A methionine lies at the heart of this site, on a helical face where nonpolar side chains run between charged ones, with a lysine-bearing loop alongside. The target is a Roadblock/LAMTOR2 domain-containing protein from unclassified Nitrososphaerota.

Target sequence: MASKIENLEYVCKKIMDVDPTIRFVGVVNGKGKLIEGGPKQGVKPLVDQKESEMVLMEIALMARLRREHDIHLGPVNFTVSHREKVVLMTFPAGNDTIYVSATKEIDLGKVPFNISQILSSDIKK

Starting minibinder, 90 residues: MSLEDQVIAQAFVKVREVLESKEFSKMKELKVKAELSNGKIVDVGIVVYRNLKGEPRAFIMIARSEDVPSGLFEFDEKEIKEQIEKVDKQ

The predicted pose of the binder on its target:
Amino acid sequence: MASKIENLEYVCKKIMDVDPTIRFVGVVNGKGKLIEGGPKQGVKPLVDQKESEMVLMEIALMARLRREHDIHLGPVNFTVSHREKVVLMTFPAGNDTIYVSATKEIDLGKVPFNISQILSSDIKK
Amino acid sequence: MSLEDQVIAQAFVKVREVLESKEFSKMKELKVKAELSNGKIVDVGIVVYRNLKGEPRAFIMIARSEDVPSGLFEFDEKEIKEQIEKVDKQ
Repeated sequence: MASKIENLEYVCKKIMDVDPTIRFVGVVNGKGKLIEGGPKQGVKPLVDQKESEMVLMEIALMARLRREHDIHLGPVNFTVSHREKVVLMTFPAGNDTIYVSATKEIDLGKVPFNISQILSSDIKK
Repeated sequence: MSLEDQVIAQAFVKVREVLESKEFSKMKELKVKAELSNGKIVDVGIVVYRNLKGEPRAFIMIARSEDVPSGLFEFDEKEIKEQIEKVDKQ
């Protein structure tokens, strides 16, 4: 619980640098609030604030529901929503969720695994 | 009673109905509109389910409005009982 915020800022910056397709990196808590991170400099949001808050709450809800099956399926490493306009990824981080959006050119065979590796080495420590 | 508390109380009228229903199986999703004491309407999403141990859980998703901040609220079995008791006393 202690100093998670300091580590999270560093982790968000590190994830932002993984690939040029990344548009947004943030940390969403269990109440669906963005507690760290934001868009890459110069990137315009696709949705307004009201809609973005709904998206974040939906992310928190789904993450919590998915944990129900961790005992038998193991924890989620990541999820991907491949949309016509954007690729959205989520990565569990304790009771929080790392939310990453990217353009469609992202290499999904590589980038989500690279992000997962950052999280397993930097958050668990 | 705060405006947020009014939203949660109205949501829990529905949560109680779901948990008392003999047709409730594992999970139910609802949308309701909470009417506040100031006459304003707040959109609310509700998920009620039973976990693998059979314990009830509730999520209340409050949409942003002028008077109530948005947020997702989780209630475990004890908290559900407490909220239903408040509703029953009204």

All structures and binding outcomes here are computed rather than measured.

That methionine is target M57. Binder M61 on strand 3 rests against it and target M54 and E58, while binder F59 covers target L61 and R64. On strand 4, binder L72 contacts target M57, A60 and L61 and pairs backbones with target K31. Around the edge, binder Y49 meets target L65 and E68, and binder S70 hydrogen-bonds to target K33 and E53. Each chain has an R64: the binder's forms a salt bridge with target E53, and the target's with binder E74.

## Variant 1

A63V+R64K+E74K is predicted to bind far more weakly than the current lead, the starting design. No reliable pose emerges, so only the old contacts offer clues. E74K puts a positive charge where the binder pairs with target R64, a plausible source of repulsion. The other mutations add bulk near target M54 and alter the partner of target E53, so the cause is not isolated.

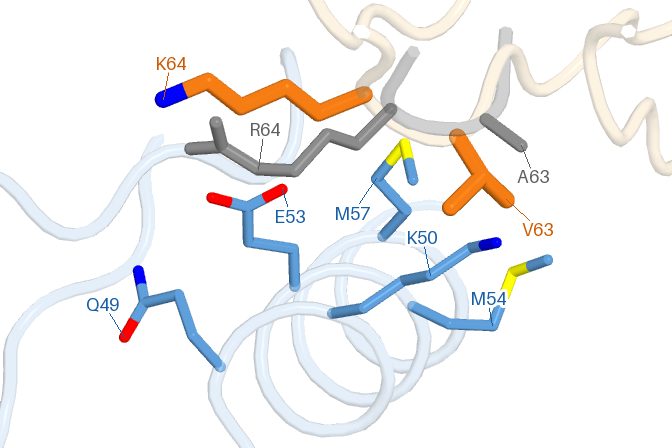
Binder R64K and A63V near target K50, E53 and M54, with old side chains gray, new ones orange and target residues blue. The close-ups each come from a single predicted structure, whose polar contacts are dashed; the text counts only contacts that most of the models share.

## Variant 2

With F59Y+M61N+R64Y, modelled binding deteriorates sharply, and the binder cannot be placed with confidence. The strand 3 mutations bring polar groups toward target M54, M57 and L61, where burying them may be costly. Tyrosine at binder position 64 also lacks the charge that pairs with target E53, though its share of the loss is unknown.

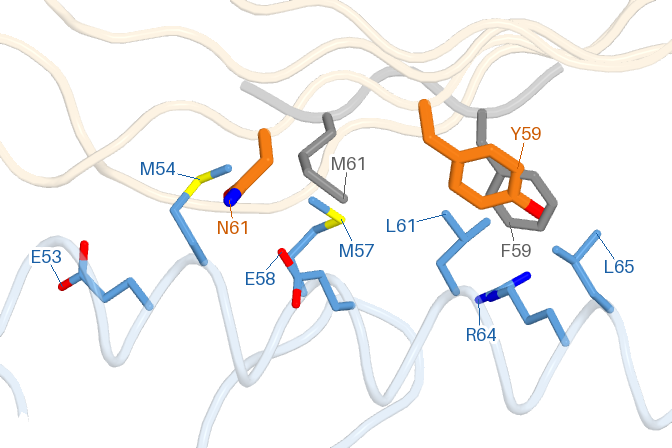
Binder M61N and F59Y beside target M54, M57, E58, L61 and R64.

## Variant 3

M61D+G71H+E74Q is judged far worse than the current lead in predicted binding, and yields no dependable complex. Aspartate replaces a binder methionine lying against target M54, M57 and E58, probably burying a charge near another acid. Histidine may crowd the space between binder G71 and the target loop, and glutamine gives up the salt bridge to target R64.

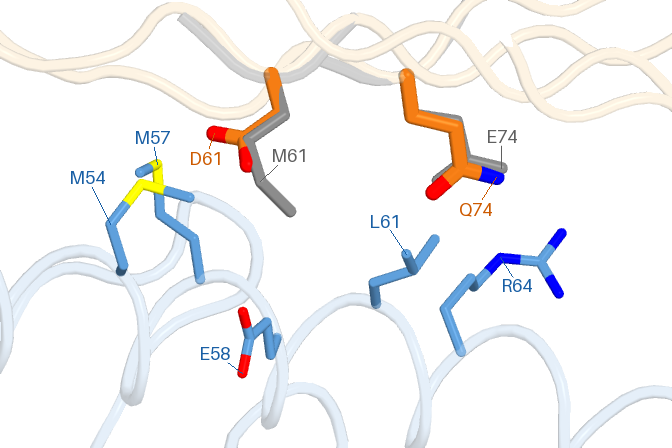
Binder M61D and E74Q, laid onto the earlier design's pose, with target M54, M57, E58 and R64.

## Variant 4

After Y49F+R64F+G71A, the binder is expected to hold the target far more loosely, and its pose is uncertain. It loses a hydroxyl near target E68 and the charge facing target E53, while gaining a methyl where binder G71 skims target K31, K33 and M57. That spot may have little room, but the old contacts do not settle the cause.

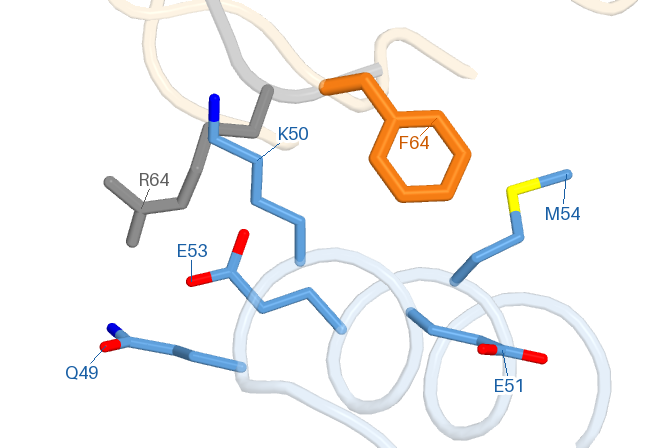
Binder R64F with target Q49, K50, E53 and M54.

## Variant 5

M27Q+Y49R+A63N improves predicted target engagement over the current lead. Binder R49 keeps the tyrosine's contact with target L65 and adds a salt bridge to target E68. Arginine suits such a border, with a hydrocarbon stem for the leucine and a charged tip for the acid. This is a likely source of the gain, although it is not tested alone.

Binder Q27 has no lasting contact, and N63 only brushes target M54 and M57. Elsewhere, binder F59 gains target L65 and binder M61 loses target M54. All three mutations carry forward.

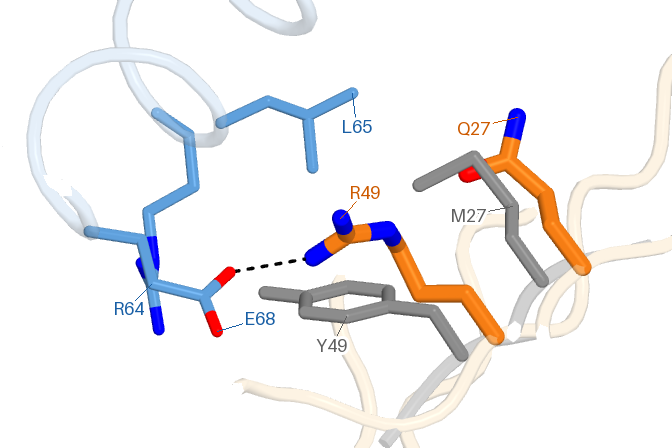
Binder Y49R and M27Q with target R64, L65 and E68.

## Variant 6

D43E+R57Y+L72R is predicted to leave the binder far less able to bind, with no convincing pose. L72R is the natural suspect, since it puts a long, charged side chain where leucine nestles against target M57, A60 and L61. Binder D43 only grazes target K50, and any relief from removing binder R57's charge near target R64 fails to rescue the combination.

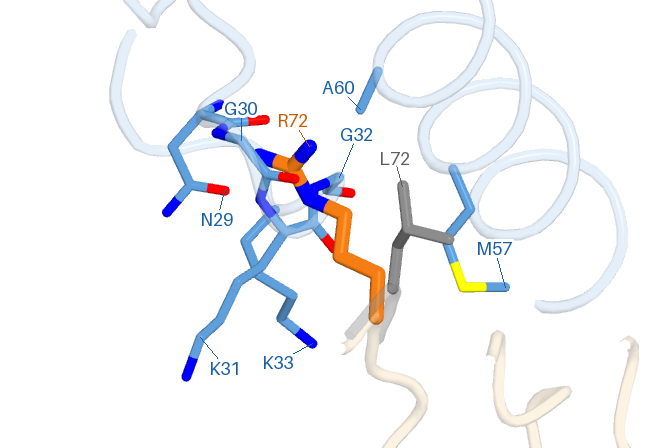
Binder L72R, laid onto the earlier design's pose, with target G30, K31, M57 and A60.

## Variant 7

V47T+N51S+M61L binds more weakly than the current lead in the prediction. Binder L61 reaches target M54 as well as M57 and E58, and binder D43 and N63 gain contacts with target K50. Against that, binder S70 loses its hydrogen bond to target E53, and position 51 its faint touch on target E68. Binder T47, like the valine, hardly meets target L61. The lost hydrogen bond may matter, but these mixed changes give no clear explanation.

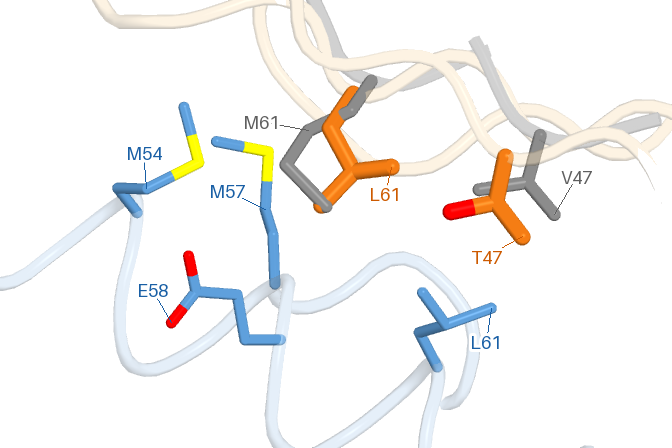
Binder M61L and V47T with target M54, M57, E58 and L61.

## Variant 8

With R49I+L72V+F73L, computed binding deteriorates greatly and no trustworthy pose remains. Isoleucine cannot form the salt bridge to target E68, and the shorter valine may fall short of target A60 and L61. Binder F73 has little contact with the target, so any effect there is perhaps on the binder's own fold.

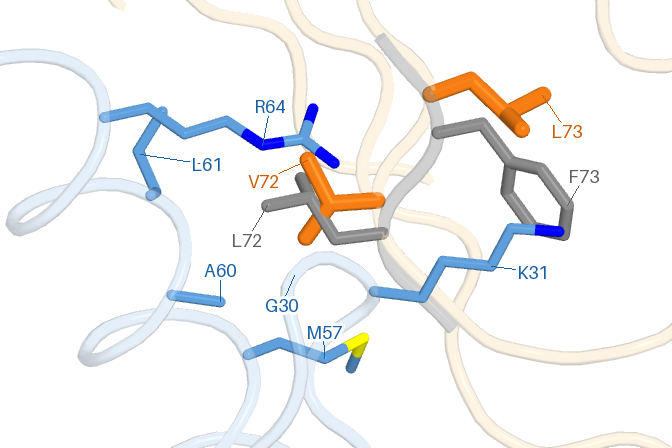
Binder L72V and F73L with target K31, M57, A60 and L61.

## Variant 9

F59L+N63L+E74L is judged far worse in modelled binding, and the complex is unresolved. The binder gives up an aromatic ring spanning target L61, R64 and L65, along with its salt bridge to target R64. Leucine offers neither that breadth nor that charge, and extra nonpolar surface near target M54 apparently does not compensate.

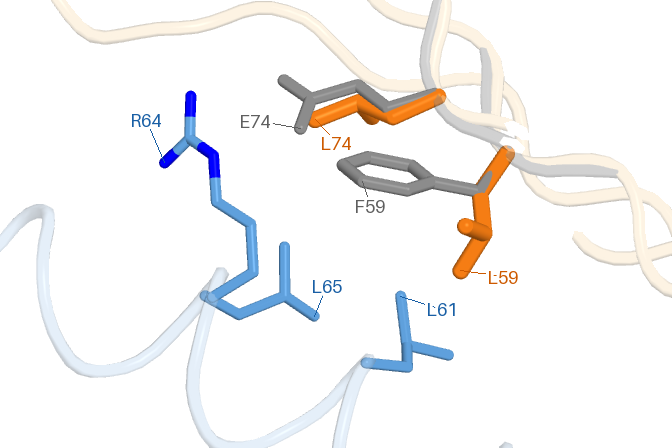
Binder F59L and E74L, laid onto the earlier design's pose, with target L61, R64 and L65.

## Variant 10

After M61L+R64G+P69E, the binder is predicted to grip the target more tightly than the current lead does. Binder E69 forms a salt bridge with target K33, where proline makes no stable contact. Binder G64 gives up the bridge to target E53, but it and N63 now make backbone hydrogen bonds to target K50, and binder S70 settles against target E53. Glycine's flexibility may let the loop fit more closely.

Binder L61 keeps target M57 but loses E58. Since M61L also appears in the weaker variant 7, it cannot be credited by itself. All three mutations join the current lead.

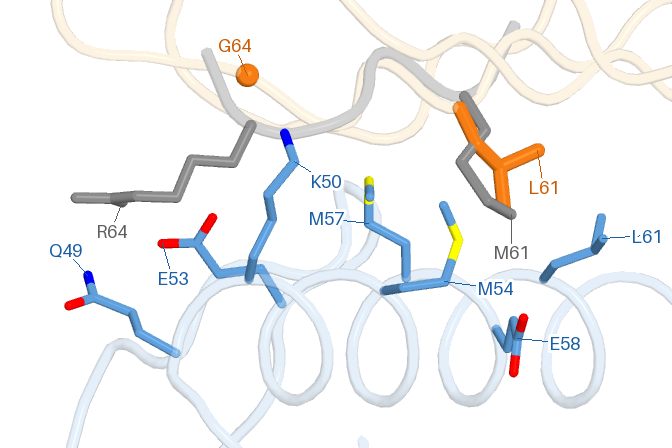
Binder M61L and R64G with target K50, E53, M57 and E58.

## Variant 11

R49K+N63A+F73W greatly reduces computed target engagement. Binder K49 retains the contacts with target L65 and E68, and W73 stays marginal. Alanine, however, loses binder N63's hydrogen bond to target K50 and its close packing against K50 and M54. Binder G64's hydrogen bond and S70's packing go too, suggesting that N63 helps seat the adjoining loop.

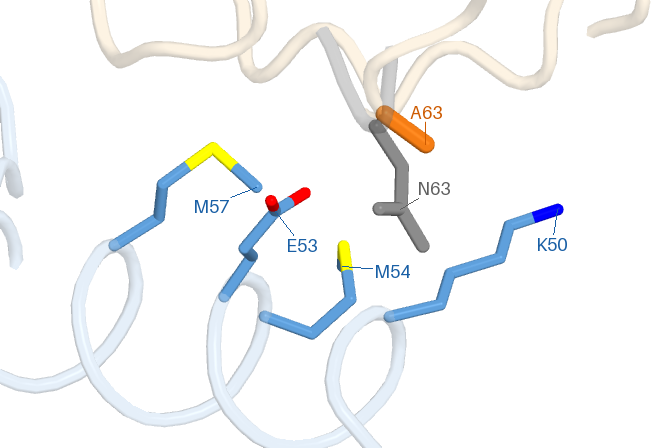
Binder N63A with target K50, E53, M54 and M57.

## Variant 12

K28L+K33T+N51D is expected to leave the binder much less able to bind. Neither strand 1 position holds a target contact before or after, while binder D51 puts an acid near target E68. Binder R57 gains a salt bridge to that glutamate, but binder L52 comes away from it, and N63 loses its hydrogen bond to target K50. Repulsion or a shift in the sheet may contribute, though the contacts hardly explain so large a drop.

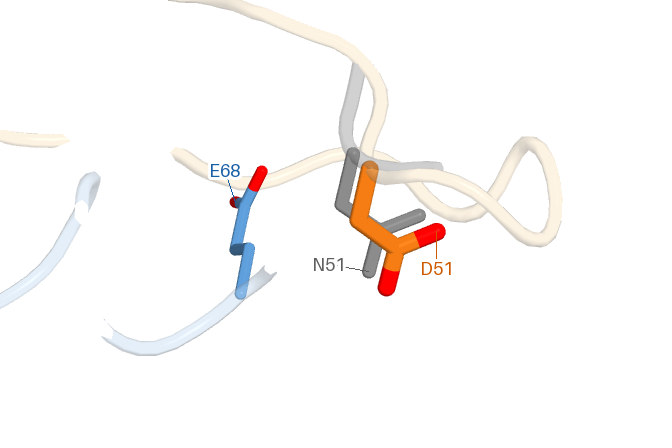
Binder N51D beside target E68.

## Variant 13

Versus the current lead, R49K+N63G+F73A is predicted to bind far more weakly. Lysine again preserves the bridge to target E68, while the hydrogen bonds from binder positions 63 and 64 to target K50 again vanish. The echo of variant 11 points toward N63, but both variants also change binder R49 and F73, and removing that ring could loosen the fold.

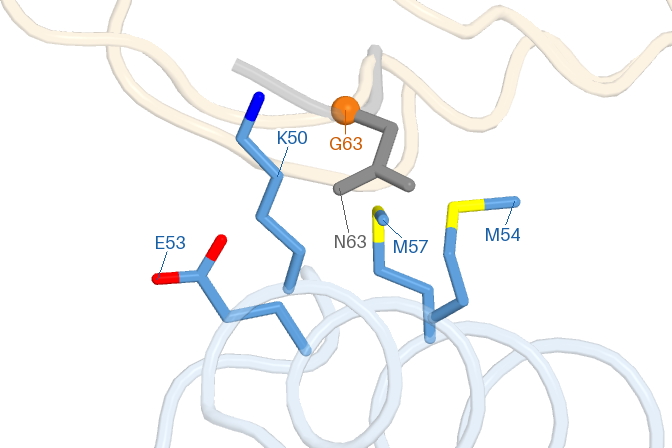
Binder N63G with target K50, E53, M54 and M57.

## Variant 14

With N51R+L52W+G71I, predicted binding falls steeply. Binder L52 lies against target E68 and H69, whereas tryptophan finds no lasting contact. Binder R51 reaches target E68 but brings positive charge close to target R64. Binder I71 now presses on target K31, which may reflect crowding more than useful packing.

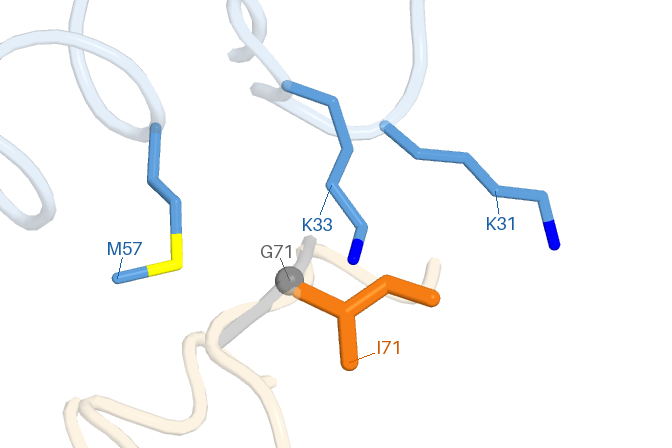
Binder G71I with target K31, K33 and M57.

## Variant 15

R49Q+E69D+E74K is judged far worse in computed binding, with no credible pose. Each mutation alters a salt bridge. Glutamine removes the charge facing target E68, aspartate shortens the reach to target K33, and lysine reverses the charge facing target R64. Poorer charge pairing is the likely explanation.

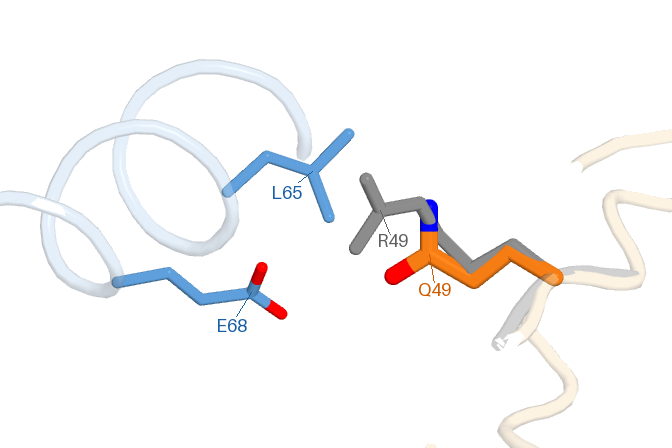
Binder R49Q, laid onto the earlier design's pose, with target L65 and E68.

## Variant 16

After L61F+S70A+L72F, the modelled hold on the target is far looser, and the binder has no settled placement. The rings may be too bulky for the spaces the leucines fill against target M57, A60 and L61. Alanine also removes the serine hydroxyl available to bond with target E53.

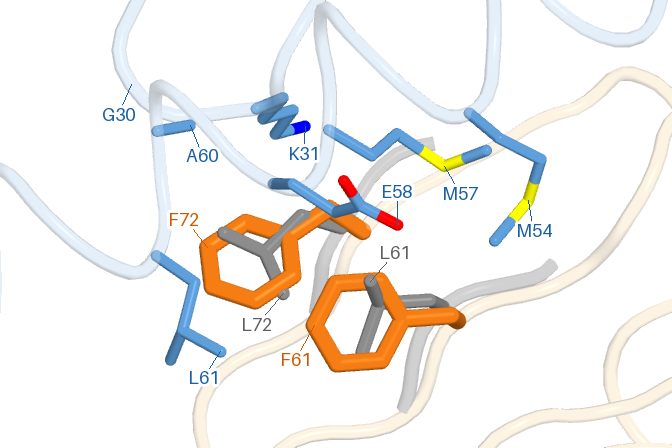
Binder L72F and L61F with target K31, M57, A60 and L61.

## The resulting design

Variant 10 is the best overall and is predicted to bind far better than the start, with a confidently modelled interface. It carries M27Q+Y49R+M61L+A63N+R64G+P69E.

Final sequence: MSLEDQVIAQAFVKVREVLESKEFSKQKELKVKAELSNGKIVDVGIVVRRNLKGEPRAFILINGSEDVESGLFEFDEKEIKEQIEKVDKQ

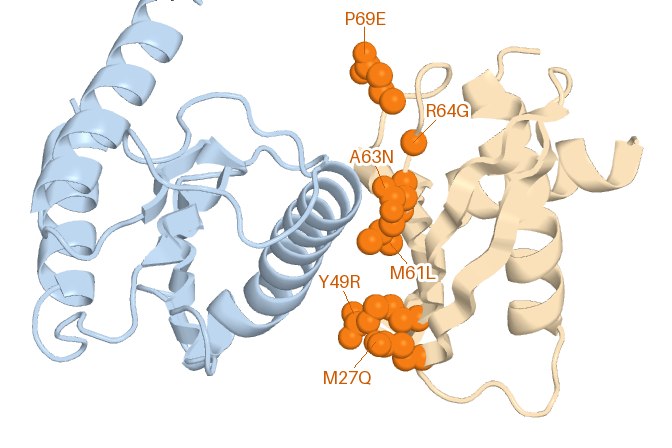
The whole final complex, with the target pale blue, the binder pale orange and side chains that differ from the start as orange spheres.

## What this target wants

Every variant combines mutations, so preferences at single positions are inferences. In the centre, the predictions favor well-fitted nonpolar side chains: binder F59 across target L61, R64 and L65, leucine or methionine at binder 61 against target M57, and binder L72 against target A60 and L61, its backbone paired with target K31.

At the rim they favor complementary charges, with binder R49 facing target E68, binder E69 facing target K33 and binder E74 facing target R64. Binder L52 adds packing against target E68 and H69. They also favor asparagine and glycine at binder 63 and 64 for hydrogen bonds to target K50, and serine at binder 70 for target K33 and E53. In that arrangement, a salt bridge to target E53 is dispensable.

The predictions disfavor combinations that put polar or charged groups in the centre, resize binder L72, enlarge G71, replace F73 or remove the acid at binder 74. Added contacts alone are a poor guide, since variants that gain a salt bridge while losing a hydrogen bond to target K50 or E53 are still predicted to bind worse.